# Designing a minibinder against a Hirschia STAS domain

A leucine at the end of a helix, just ahead of a glycine, is the landmark of this binding site. It belongs to the target, the sulfate transporter/antisigma-factor antagonist STAS from Hirschia, shown here as what may be a single domain. Every structure and every effect on binding below comes from computation, not experiment.

Target sequence: MVEELATPQLEKIIQLESRLTGRAVDSLHLFLLEKSGTDDPILIDASEVTLIDTTAIQVLLSAEKECISREKQFQNNNMSSDFIGAMTTLGLANVVDRWRDGNV

Starting binder, 69 residues: PSNLSDEEIDELADEALAELIKQNVILGPEIAEETLEGLAEEYGSEEIGRALLERIFAKYEAWRAEQAA

Co-folded model of the target and the binder:
């Protein structure tokens, strides 16, 4: 049996770098732009993030909006305490709750 | 409450900056509209949310300049 569809999608978890700044954010942005033209789900793992640039939050929110409009799965339910703390300080506790529940 | 004085907004911005520094957060030149909406809901109005956000950015840039010296 050929499992081509399942295998490529399972290998697409996007592990955010611990220092999510500068070039790391640029790379994330470009990767998500490439995914925007596909049916692939956007699956984010932010468990290792310790240094965050707010531009990364902007990029992730834009990706979520795109997924909603395309009826694609967006998931960011594995966030570090540093990531959650930063978002909460910036008034995004409702987004944290939404992402923690695994829904868009 | 929903109407905060300029002094209260300044104090909230000081507290937010202290937390962002403790959290090792970098404020980029642009921030998501959802942040303004979240602060507006938390503090009672878009006017207060925008004022708070602007004050945080101003204080952040001043803090960054201090680190470079």
């Amino acid at each position: 049996m050929v499992e081509e569809l399942a295998t490529p999608q399972l290998e697409k978890i996007i592990q955010l770098e611990s220092r999510l700044t500068g070039r790391a954010v640029d790379s994330l942005h470009l990767f998500l732009l490439e995914k925007s033209g596909t049916d692939d789900p956007i699956l984010i793992d932010a468990s290792e993030v310790t240094l965050i640039d707010t531009t990364a939050i902007q990029v992730l929110l834009s990706a979520e909006k795109e997924c909603i409009s395309r009826e694609k799965q967006f998931q960011n339910n594995n966030m570090s305490s540093d990531f959650i703390g930063a978002m909460t300080t910036l008034g995004l506790a409702n987004v944290v709750d939404r992402w923690r529940d695994g829904n868009v | 409450p929903s109407n905060l004085s300029d002094e209260e907004i300044d104090e909230l911005a000081d507290e937010a900056l202290a937390e962002l520094i403790k959290q090792n957060v970098i404020l980029g030149p642009e921030i998501a509209e959802e942040t303004l909406e979240g602060l507006a809901e938390e503090y009672g109005s878009e006017e207060i949310g925008r004022a708070l956000l602007e004050r945080i950015f101003a204080k952040y840039e001043a803090w960054r300049a201090e680190q470079a010296a």

That leucine is Leu90, and the binder's Leu20, Ile31, Thr35 and Leu39 initially rest against it. A loop between the binder's first two helices runs along target residues Leu51 to Thr54. Each step makes substitutions in the binder and is compared with the template, meaning the best design so far.

## Step 1: Glu19Lys/Glu34Gly

Should Glu19Lys/Glu34Gly be avoided? Not necessarily: predicted binding is about the same, and the template stays.

In the binder's first helix, Lys19 only grazes target Thr89, where glutamate packed. In the second, Gly34 gives up packing on target Leu61 and a salt bridge to target Lys65. That bridge appears dispensable, though new contacts, such as binder Leu27 on target Leu90, may compensate.

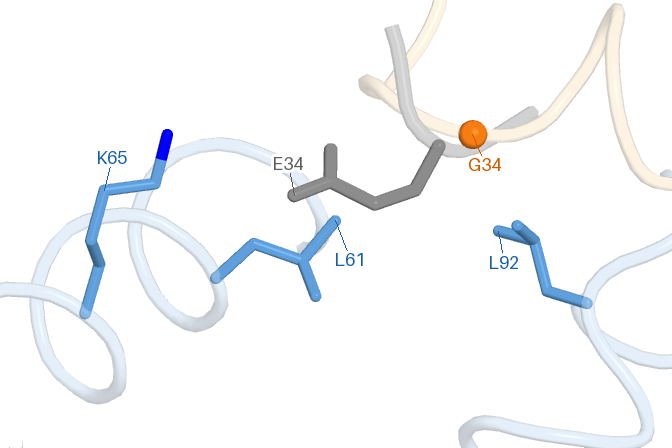
Glu34Gly near target Leu61, Lys65 and Leu92, with the old side chain gray, the new one orange and target residues blue. The close-ups each come from a single predicted structure, whose polar contacts are dashed; only those that persist from model to model count as bonds in the text.

## Step 2: Val25Trp/Ala32His

Does Val25Trp/Ala32His leave binding unchanged? No, predicted binding falls sharply.

The binder's loop residue Val25 sat against target Ala86, while its Ala32, in the second helix, brushed target Gln58 and Leu61. With both enlarged, the model finds no reliable way to place the binder. Crowding is plausible, but either substitution could be responsible.

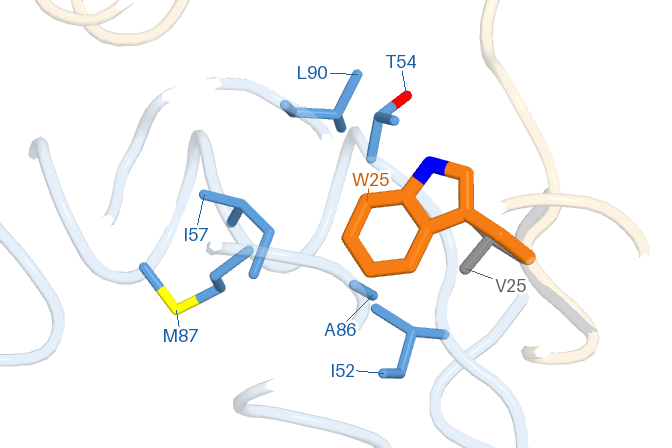
Val25Trp with target Ile52, Thr54, Ile57, Ala86, Met87 and Leu90.

## Step 3: Ile31Leu

In the model, does Ile31Leu tighten or loosen the complex? Neither to any real extent, so the template stays.

Binder residue 31, early in the second helix, shifts its packing from target Leu90 to target Thr54. Leucine matches isoleucine in size and hydrophobicity, which probably explains the tolerance.

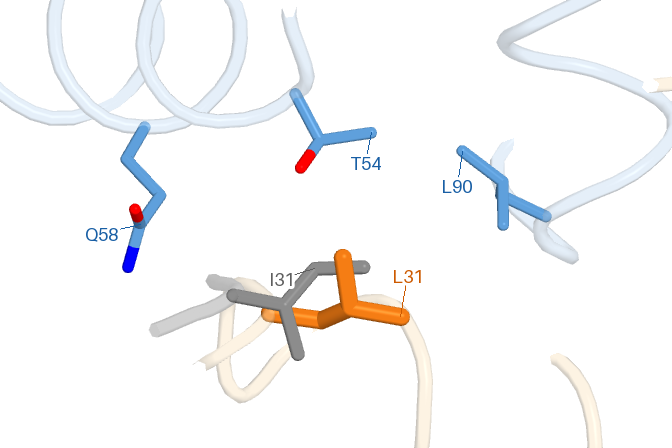
Ile31Leu beside target Thr54, Gln58 and Leu90.

## Step 4: Glu19Lys/Gly28Asn

Does the Glu19Lys/Gly28Asn variant outperform the template? Yes, it is predicted to bind better and becomes the new template.

Binder Gly28 offered only a backbone hydrogen bond to target Thr54. Asparagine keeps it and adds a bond to target Thr55, a good use of an amide beside polar residues. Binder Ile26 gains another bond to target Thr54, and binder Ile31 now reaches target Ile57. Since Lys19 again only grazes target Thr89, Asn28 is the likelier contributor, but it is not tested alone.

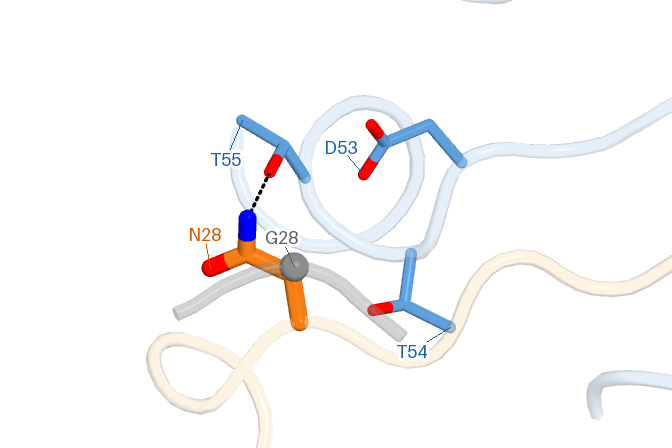
Gly28Asn next to target Asp53, Thr54 and Thr55.

## Step 5: Glu30Ala/Ile31Ser

Does Glu30Ala/Ile31Ser do anything to binding at all? Yes, it weakens predicted binding.

Binder Ile31 packed against target Thr54, Ile57 and Gln58. Serine hydrogen-bonds to Thr54 but no longer reaches the other two. Binder Ala30 gains a backbone bond to target Gln58, which glutamate only brushed. Further along the helix, binder Thr35 loses a hydrogen bond to the backbone of target Leu90. The new polar contacts seem a poor trade for what is lost.

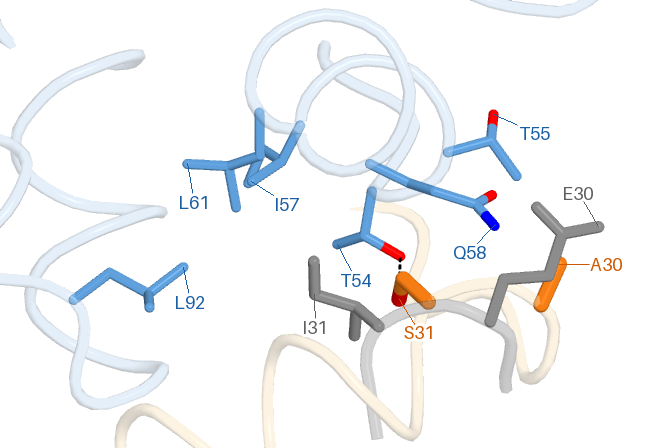
Glu30Ala and Ile31Ser with target Thr54, Thr55, Ile57, Gln58, Leu61 and Leu92.

## Step 6: Asn24Met/Leu27Ile

What's the verdict on Asn24Met/Leu27Ile? Strongly unfavourable, with much weaker predicted binding.

Both sit in the binder's loop. Met24 still packs on target Leu51 but loses asparagine's backbone pairing with target Ile52. Ile27 keeps a faint contact with target Thr54 and drops one with Leu90. A longer side chain or branching near the backbone might distort the loop, but these small contact changes do not explain so large a fall.

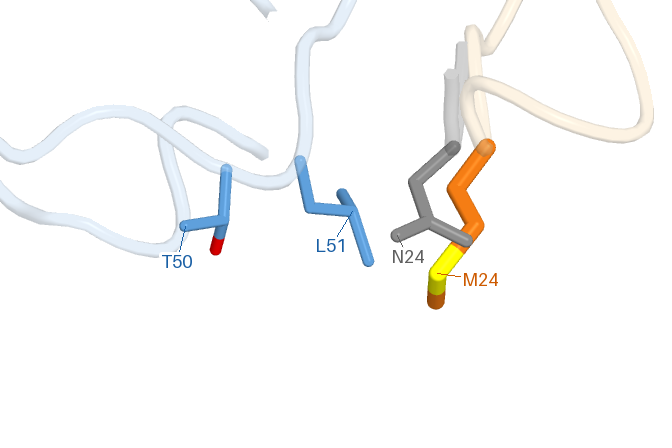
Asn24Met beside target Thr50 and Leu51.

## Step 7: Ile31Phe/Leu39Asn

Should Ile31Phe/Leu39Asn be avoided? Yes, predicted binding drops steeply.

Binder Phe31 keeps isoleucine's partners and also reaches target Leu90. Binder Asn39, however, has no stable contact, whereas leucine lay on target Gly91, and binder Thr35 again loses its hydrogen bond. Glycine leaves a flat patch that a nonpolar side chain can cover, and a shorter, polar one probably cannot. The two effects are mixed here.

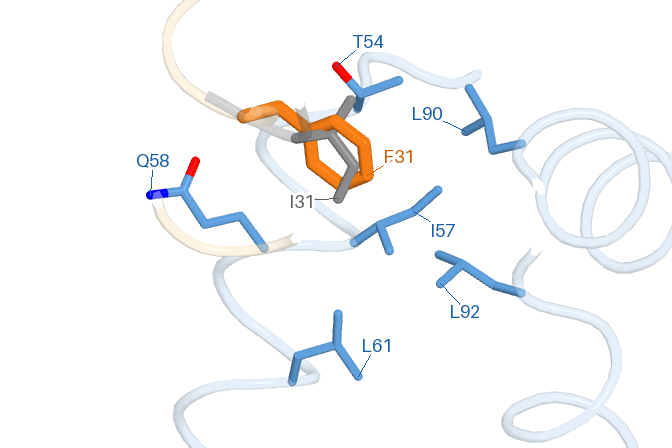
Ile31Phe among target Thr54, Ile57, Gln58, Leu61, Leu90 and Leu92.

## Step 8: Ile31Ser

Does Ile31Ser alone leave binding unchanged? No, predicted binding goes down.

As in step 5, serine bonds to target Thr54 but abandons Ile57 and Gln58. Binder Thr35 loses its bond, and binder Leu39 comes off target Gly91. Serine is therefore enough to cause a decline without Glu30Ala, probably because it leaves a partly hydrophobic space unfilled.

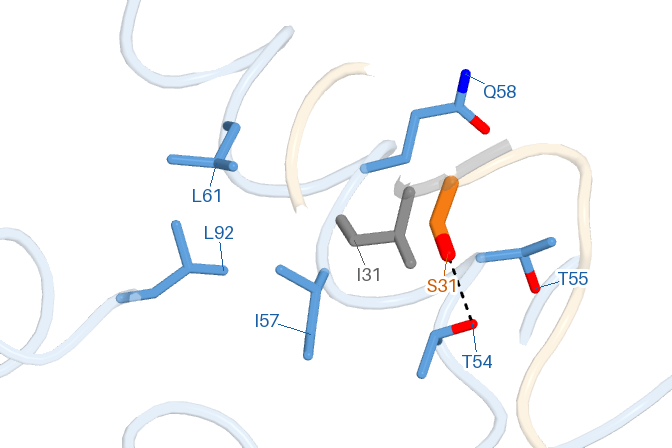
Ile31Ser with target Thr54, Thr55, Ile57, Gln58, Leu61 and Leu92.

## Step 9: Glu42Asn

Does Glu42Asn tighten or loosen the modelled complex? Neither; it is essentially unchanged, and the template stays.

Binder residue 42, late in the second helix, only skims target Gly91 as either glutamate or asparagine. At this rim of the interface, a negative charge seems to matter little.

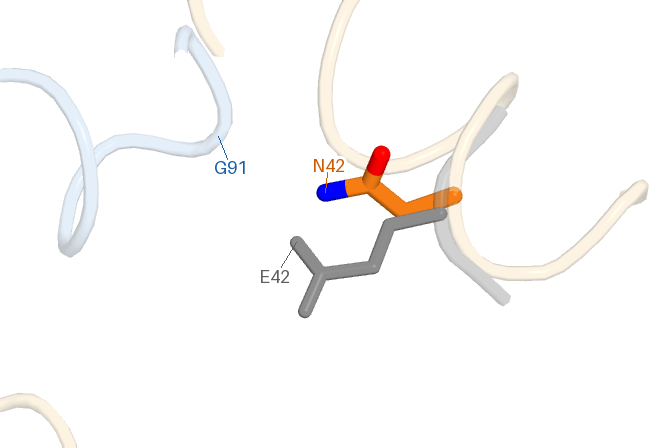
Glu42Asn near target Gly91.

## Step 10: Gln23Phe/Gly38Asp

Does the Gln23Phe/Gly38Asp variant outperform the template? No, its predicted binding is weaker.

Gln23, ending the binder's first helix, hydrogen-bonded to target Thr89 and the backbone of Gly85 and Ala86. Phenylalanine cannot make these bonds and packs on target Asp82 and Gly85 instead. Binder Asp38 puts a charge at the edge of target Gly91 and Leu92, and nearby binder Thr35 loses its bond. Either the ring or the charge could be the problem.

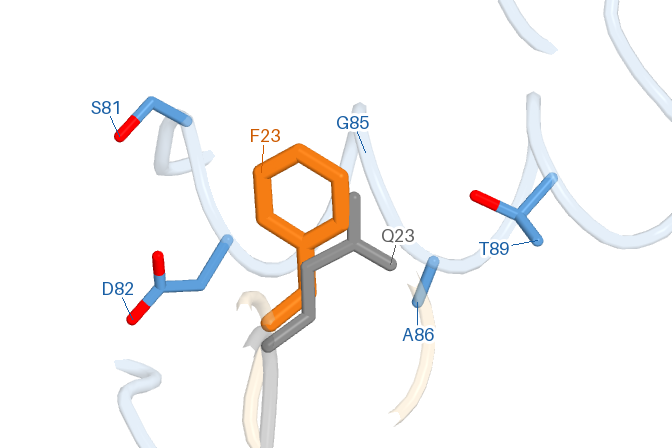
Gln23Phe with target Ser81, Asp82, Gly85, Ala86 and Thr89.

## Step 11: Lys19Tyr/Ile31Ala

Does Lys19Tyr/Ile31Ala do anything to binding at all? Yes, predicted binding is far weaker.

The model gives no trustworthy arrangement of the complex, so new contacts cannot be read. Alanine removes most of the binder side chain that lay against target Thr54, Ile57 and Gln58, which fits the serine result. Tyrosine also adds bulk where binder Lys19 grazed target Thr89, and may share the responsibility.

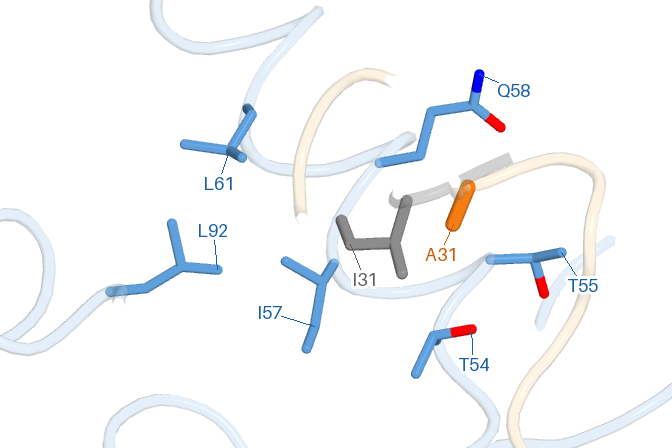
Ile31Ala with target Thr54, Thr55, Ile57, Gln58, Leu61 and Leu92.

## Step 12: Ile31Phe

What's the verdict on Ile31Phe alone? Unfavourable, with weaker predicted binding.

The ring keeps isoleucine's partners and adds target Leu90 and Leu92, yet binder Thr35 loses its bond to the Leu90 backbone. Phenylalanine may be bulky enough to shift the helix, so touching more of the target need not mean fitting better. The decline is milder than in step 7, suggesting that Leu39Asn carried its own cost there.

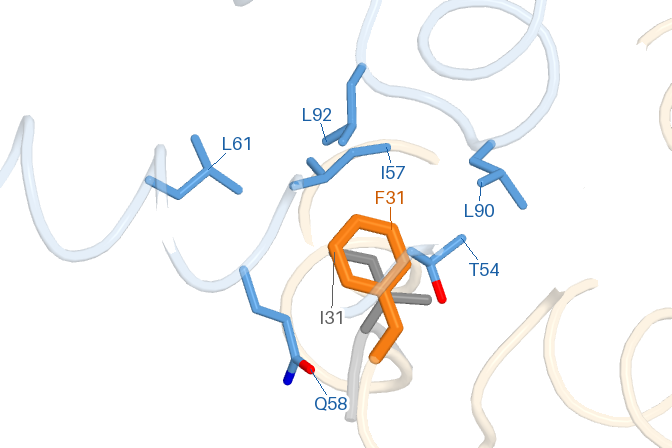
Ile31Phe among target Thr54, Ile57, Gln58, Leu61, Leu90 and Leu92.

## Step 13: Glu41Gln/Glu42Lys

Should Glu41Gln/Glu42Lys be avoided? Not necessarily; it is predicted to be about neutral, and the template stays.

Binder Gln41 hydrogen-bonds to target Asn94 just as glutamate did, since an amide partner needs no charge. Binder Lys42 loses a marginal contact with target Gly91. This end of the helix appears to tolerate varied polar residues.

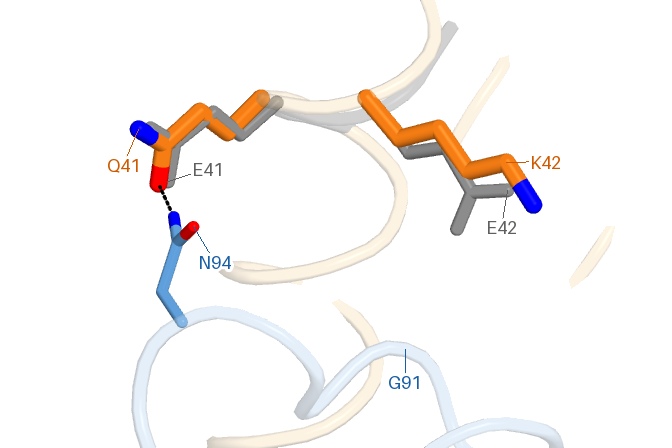
Glu41Gln and Glu42Lys near target Gly91 and Asn94.

## Step 14: Asn24Tyr/Ile31Leu

Does Asn24Tyr/Ile31Leu leave binding unchanged? No, predicted binding goes down a long way.

Binder Tyr24 preserves the packing on target Leu51 and the backbone pairing with Ile52, and binder Leu31 keeps isoleucine's partners. Only binder Thr35's hydrogen bond disappears, so the contacts explain little. Leucine was neutral in step 3, which casts suspicion on tyrosine, although that test used an earlier template.

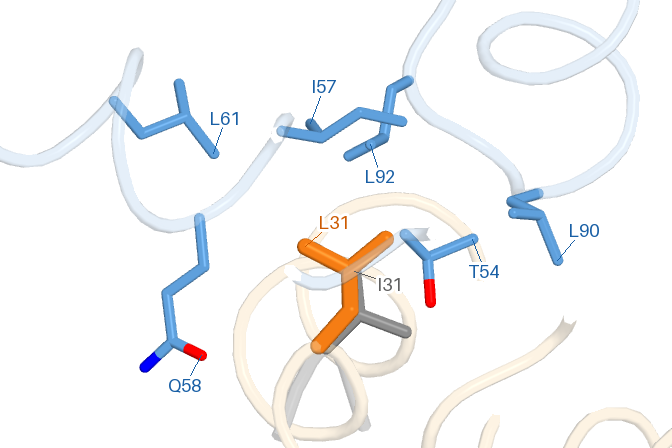
Ile31Leu among target Thr54, Ile57, Gln58, Leu61, Leu90 and Leu92.

## Step 15: Gln23Leu

In the model, does Gln23Leu tighten or loosen the complex? It tightens it, and this variant becomes the template.

Leucine gives up glutamine's hydrogen bonds and lies against target Asp82 and Gly85. Elsewhere, binder Lys19 packs on target Thr89, binder Leu27 on target Leu90, and binder Asn28 bonds to target Asp53. Covering the flat helix surface at Gly85 may be worth more than hydrogen bonds that compete with water. Phenylalanine touched the same residues in step 10, so its greater bulk or the accompanying Gly38Asp presumably made the difference.

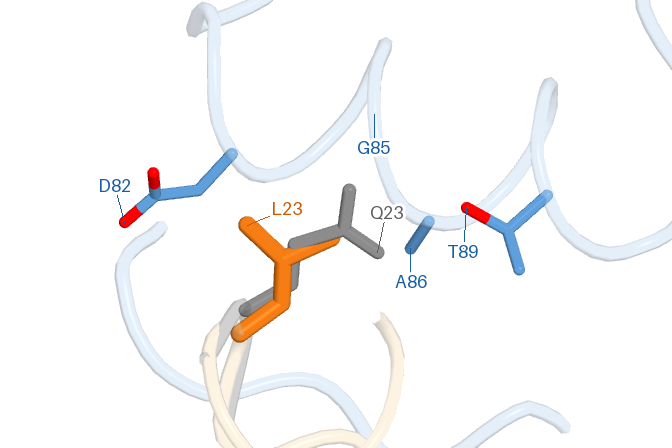
Gln23Leu with target Asp82, Gly85, Ala86 and Thr89.

## Step 16: Ile26Ser/Leu39Ile

Does the Ile26Ser/Leu39Ile variant outperform the template? No, it falls far short in predicted binding.

Binder Ser26 keeps the loop's backbone bonds to target Ile52 and Thr54 but no longer reaches target Thr21. Binder Ile39 still covers target Gly91 and adds Leu90, while binder Thr35 loses its bond. Lost hydrophobic packing at position 26 is a plausible cause, though branching at position 39 could also disturb the helix.

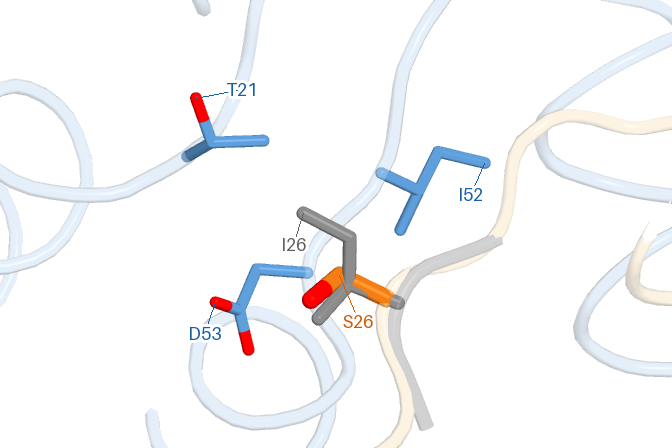
Ile26Ser beside target Thr21, Ile52 and Asp53.

## Step 17: Asn24Ser/Glu34Asp

Does Asn24Ser/Glu34Asp do anything to binding at all? Not really; the prediction is about level, and the template stays.

Binder Ser24 only brushes target Leu51, where asparagine packed, and binder Asp34 meets target Leu61 as glutamate did. Neither position seems to need its full length. Alongside steps 6 and 14, this hints that position 24 accepts small polar residues more readily than large ones.

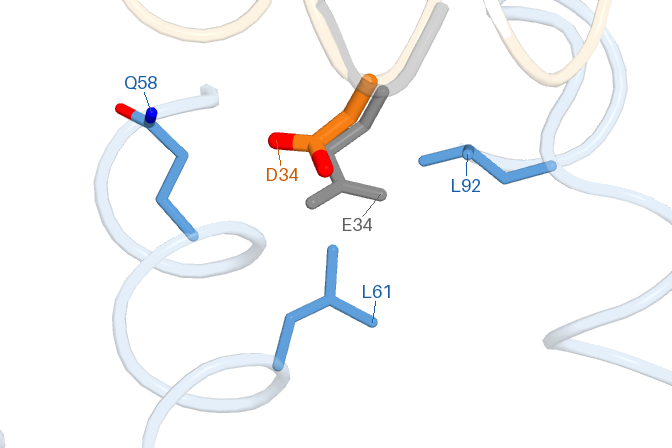
Glu34Asp near target Gln58, Leu61 and Leu92.

## Step 18: Glu34Gly/Leu39Phe

What's the verdict on Glu34Gly/Leu39Phe? Favourable: predicted binding improves, and this becomes the template.

Binder Phe39 spans target Leu90 and Gly91, where leucine packed only on Gly91, and a flat ring plausibly suits that exposed backbone. Binder Gly34 leaves target Leu61, while binder Glu30 gains a hydrogen bond to target Thr55 and packing on Gln58. Glu34Gly was part of a neutral pair in step 1, which points toward phenylalanine, but the two substitutions may cooperate.

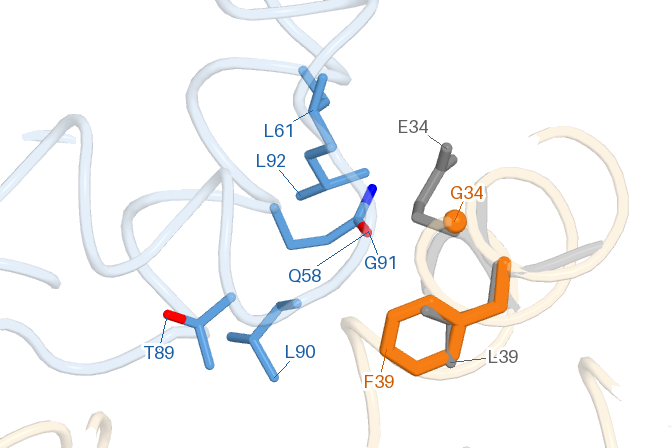
Glu34Gly and Leu39Phe with target Gln58, Leu61, Thr89, Leu90, Gly91 and Leu92.

## Step 19: Ile26Val/Phe39Leu

Should Ile26Val/Phe39Leu be avoided? Yes, predicted binding drops sharply, and the template stays.

Binder Val26 keeps its backbone pairing but, like serine, fails to reach target Thr21, and it loses an additional bond to target Thr54. Binder Leu39 touches the same residues as phenylalanine with a smaller surface. The binder's Asn28 and Glu30 also lose their bonds to target Asp53 and Thr55. Isoleucine's extra carbon may matter, but removing the ring at the same time obscures its share.

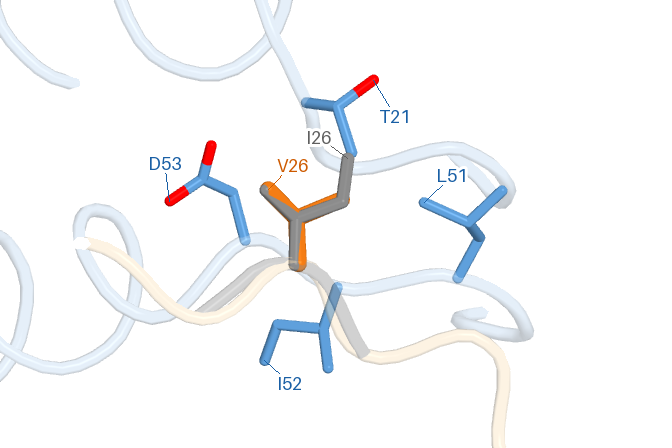
Ile26Val beside target Thr21, Leu51, Ile52 and Asp53.

## The resulting design

The best design is the template from step 18, carrying Glu19Lys/Gln23Leu/Gly28Asn/Glu34Gly/Leu39Phe. It is predicted to bind far better than the start, with a confidently modelled interface.

Final sequence: PSNLSDEEIDELADEALAKLIKLNVILNPEIAEGTLEGFAEEYGSEEIGRALLERIFAKYEAWRAEQAA

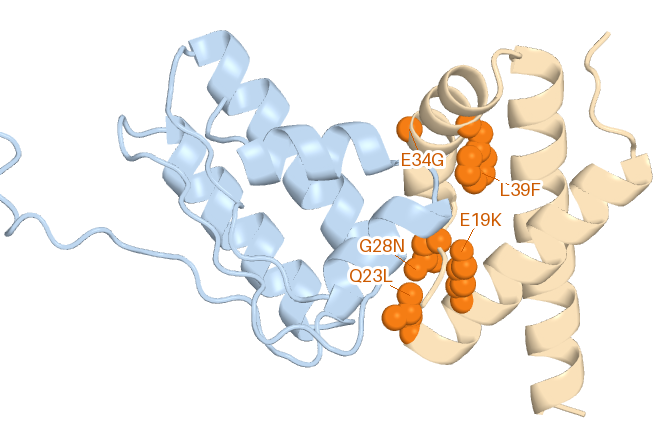
The whole final complex, with the target pale blue, the binder pale orange and side chains that differ from the start as orange spheres.

## What this target wants from a binder

The predictions favour hydrophobic side chains of well-matched size. Binder position 31 suits isoleucine against target Thr54, Ile57 and Gln58, with serine and phenylalanine each doing worse. Position 23 prefers leucine to glutamine over target Gly85. Position 39 does best with phenylalanine over target Leu90 and Gly91, though that evidence comes from paired substitutions. Binder Leu20 and Thr35 also cover target Leu90, and loss of Thr35's hydrogen bond accompanies many of the weaker predictions.

In the binder's loop, the predictions favour backbone pairing with target Ile52 and Thr54, isoleucine at position 26 to reach target Thr21, and asparagine at position 28 beside target Asp53 and Thr55. Binder positions 34, 41 and 42 are forgiving, and the starting salt bridge appears unnecessary.

The clearest thing to avoid is a much smaller or larger residue at binder position 31. More tentatively, since each change came with another, the predictions disfavour shortening position 26, putting a polar residue at 39, and adding bulk at 24, 25 or 32.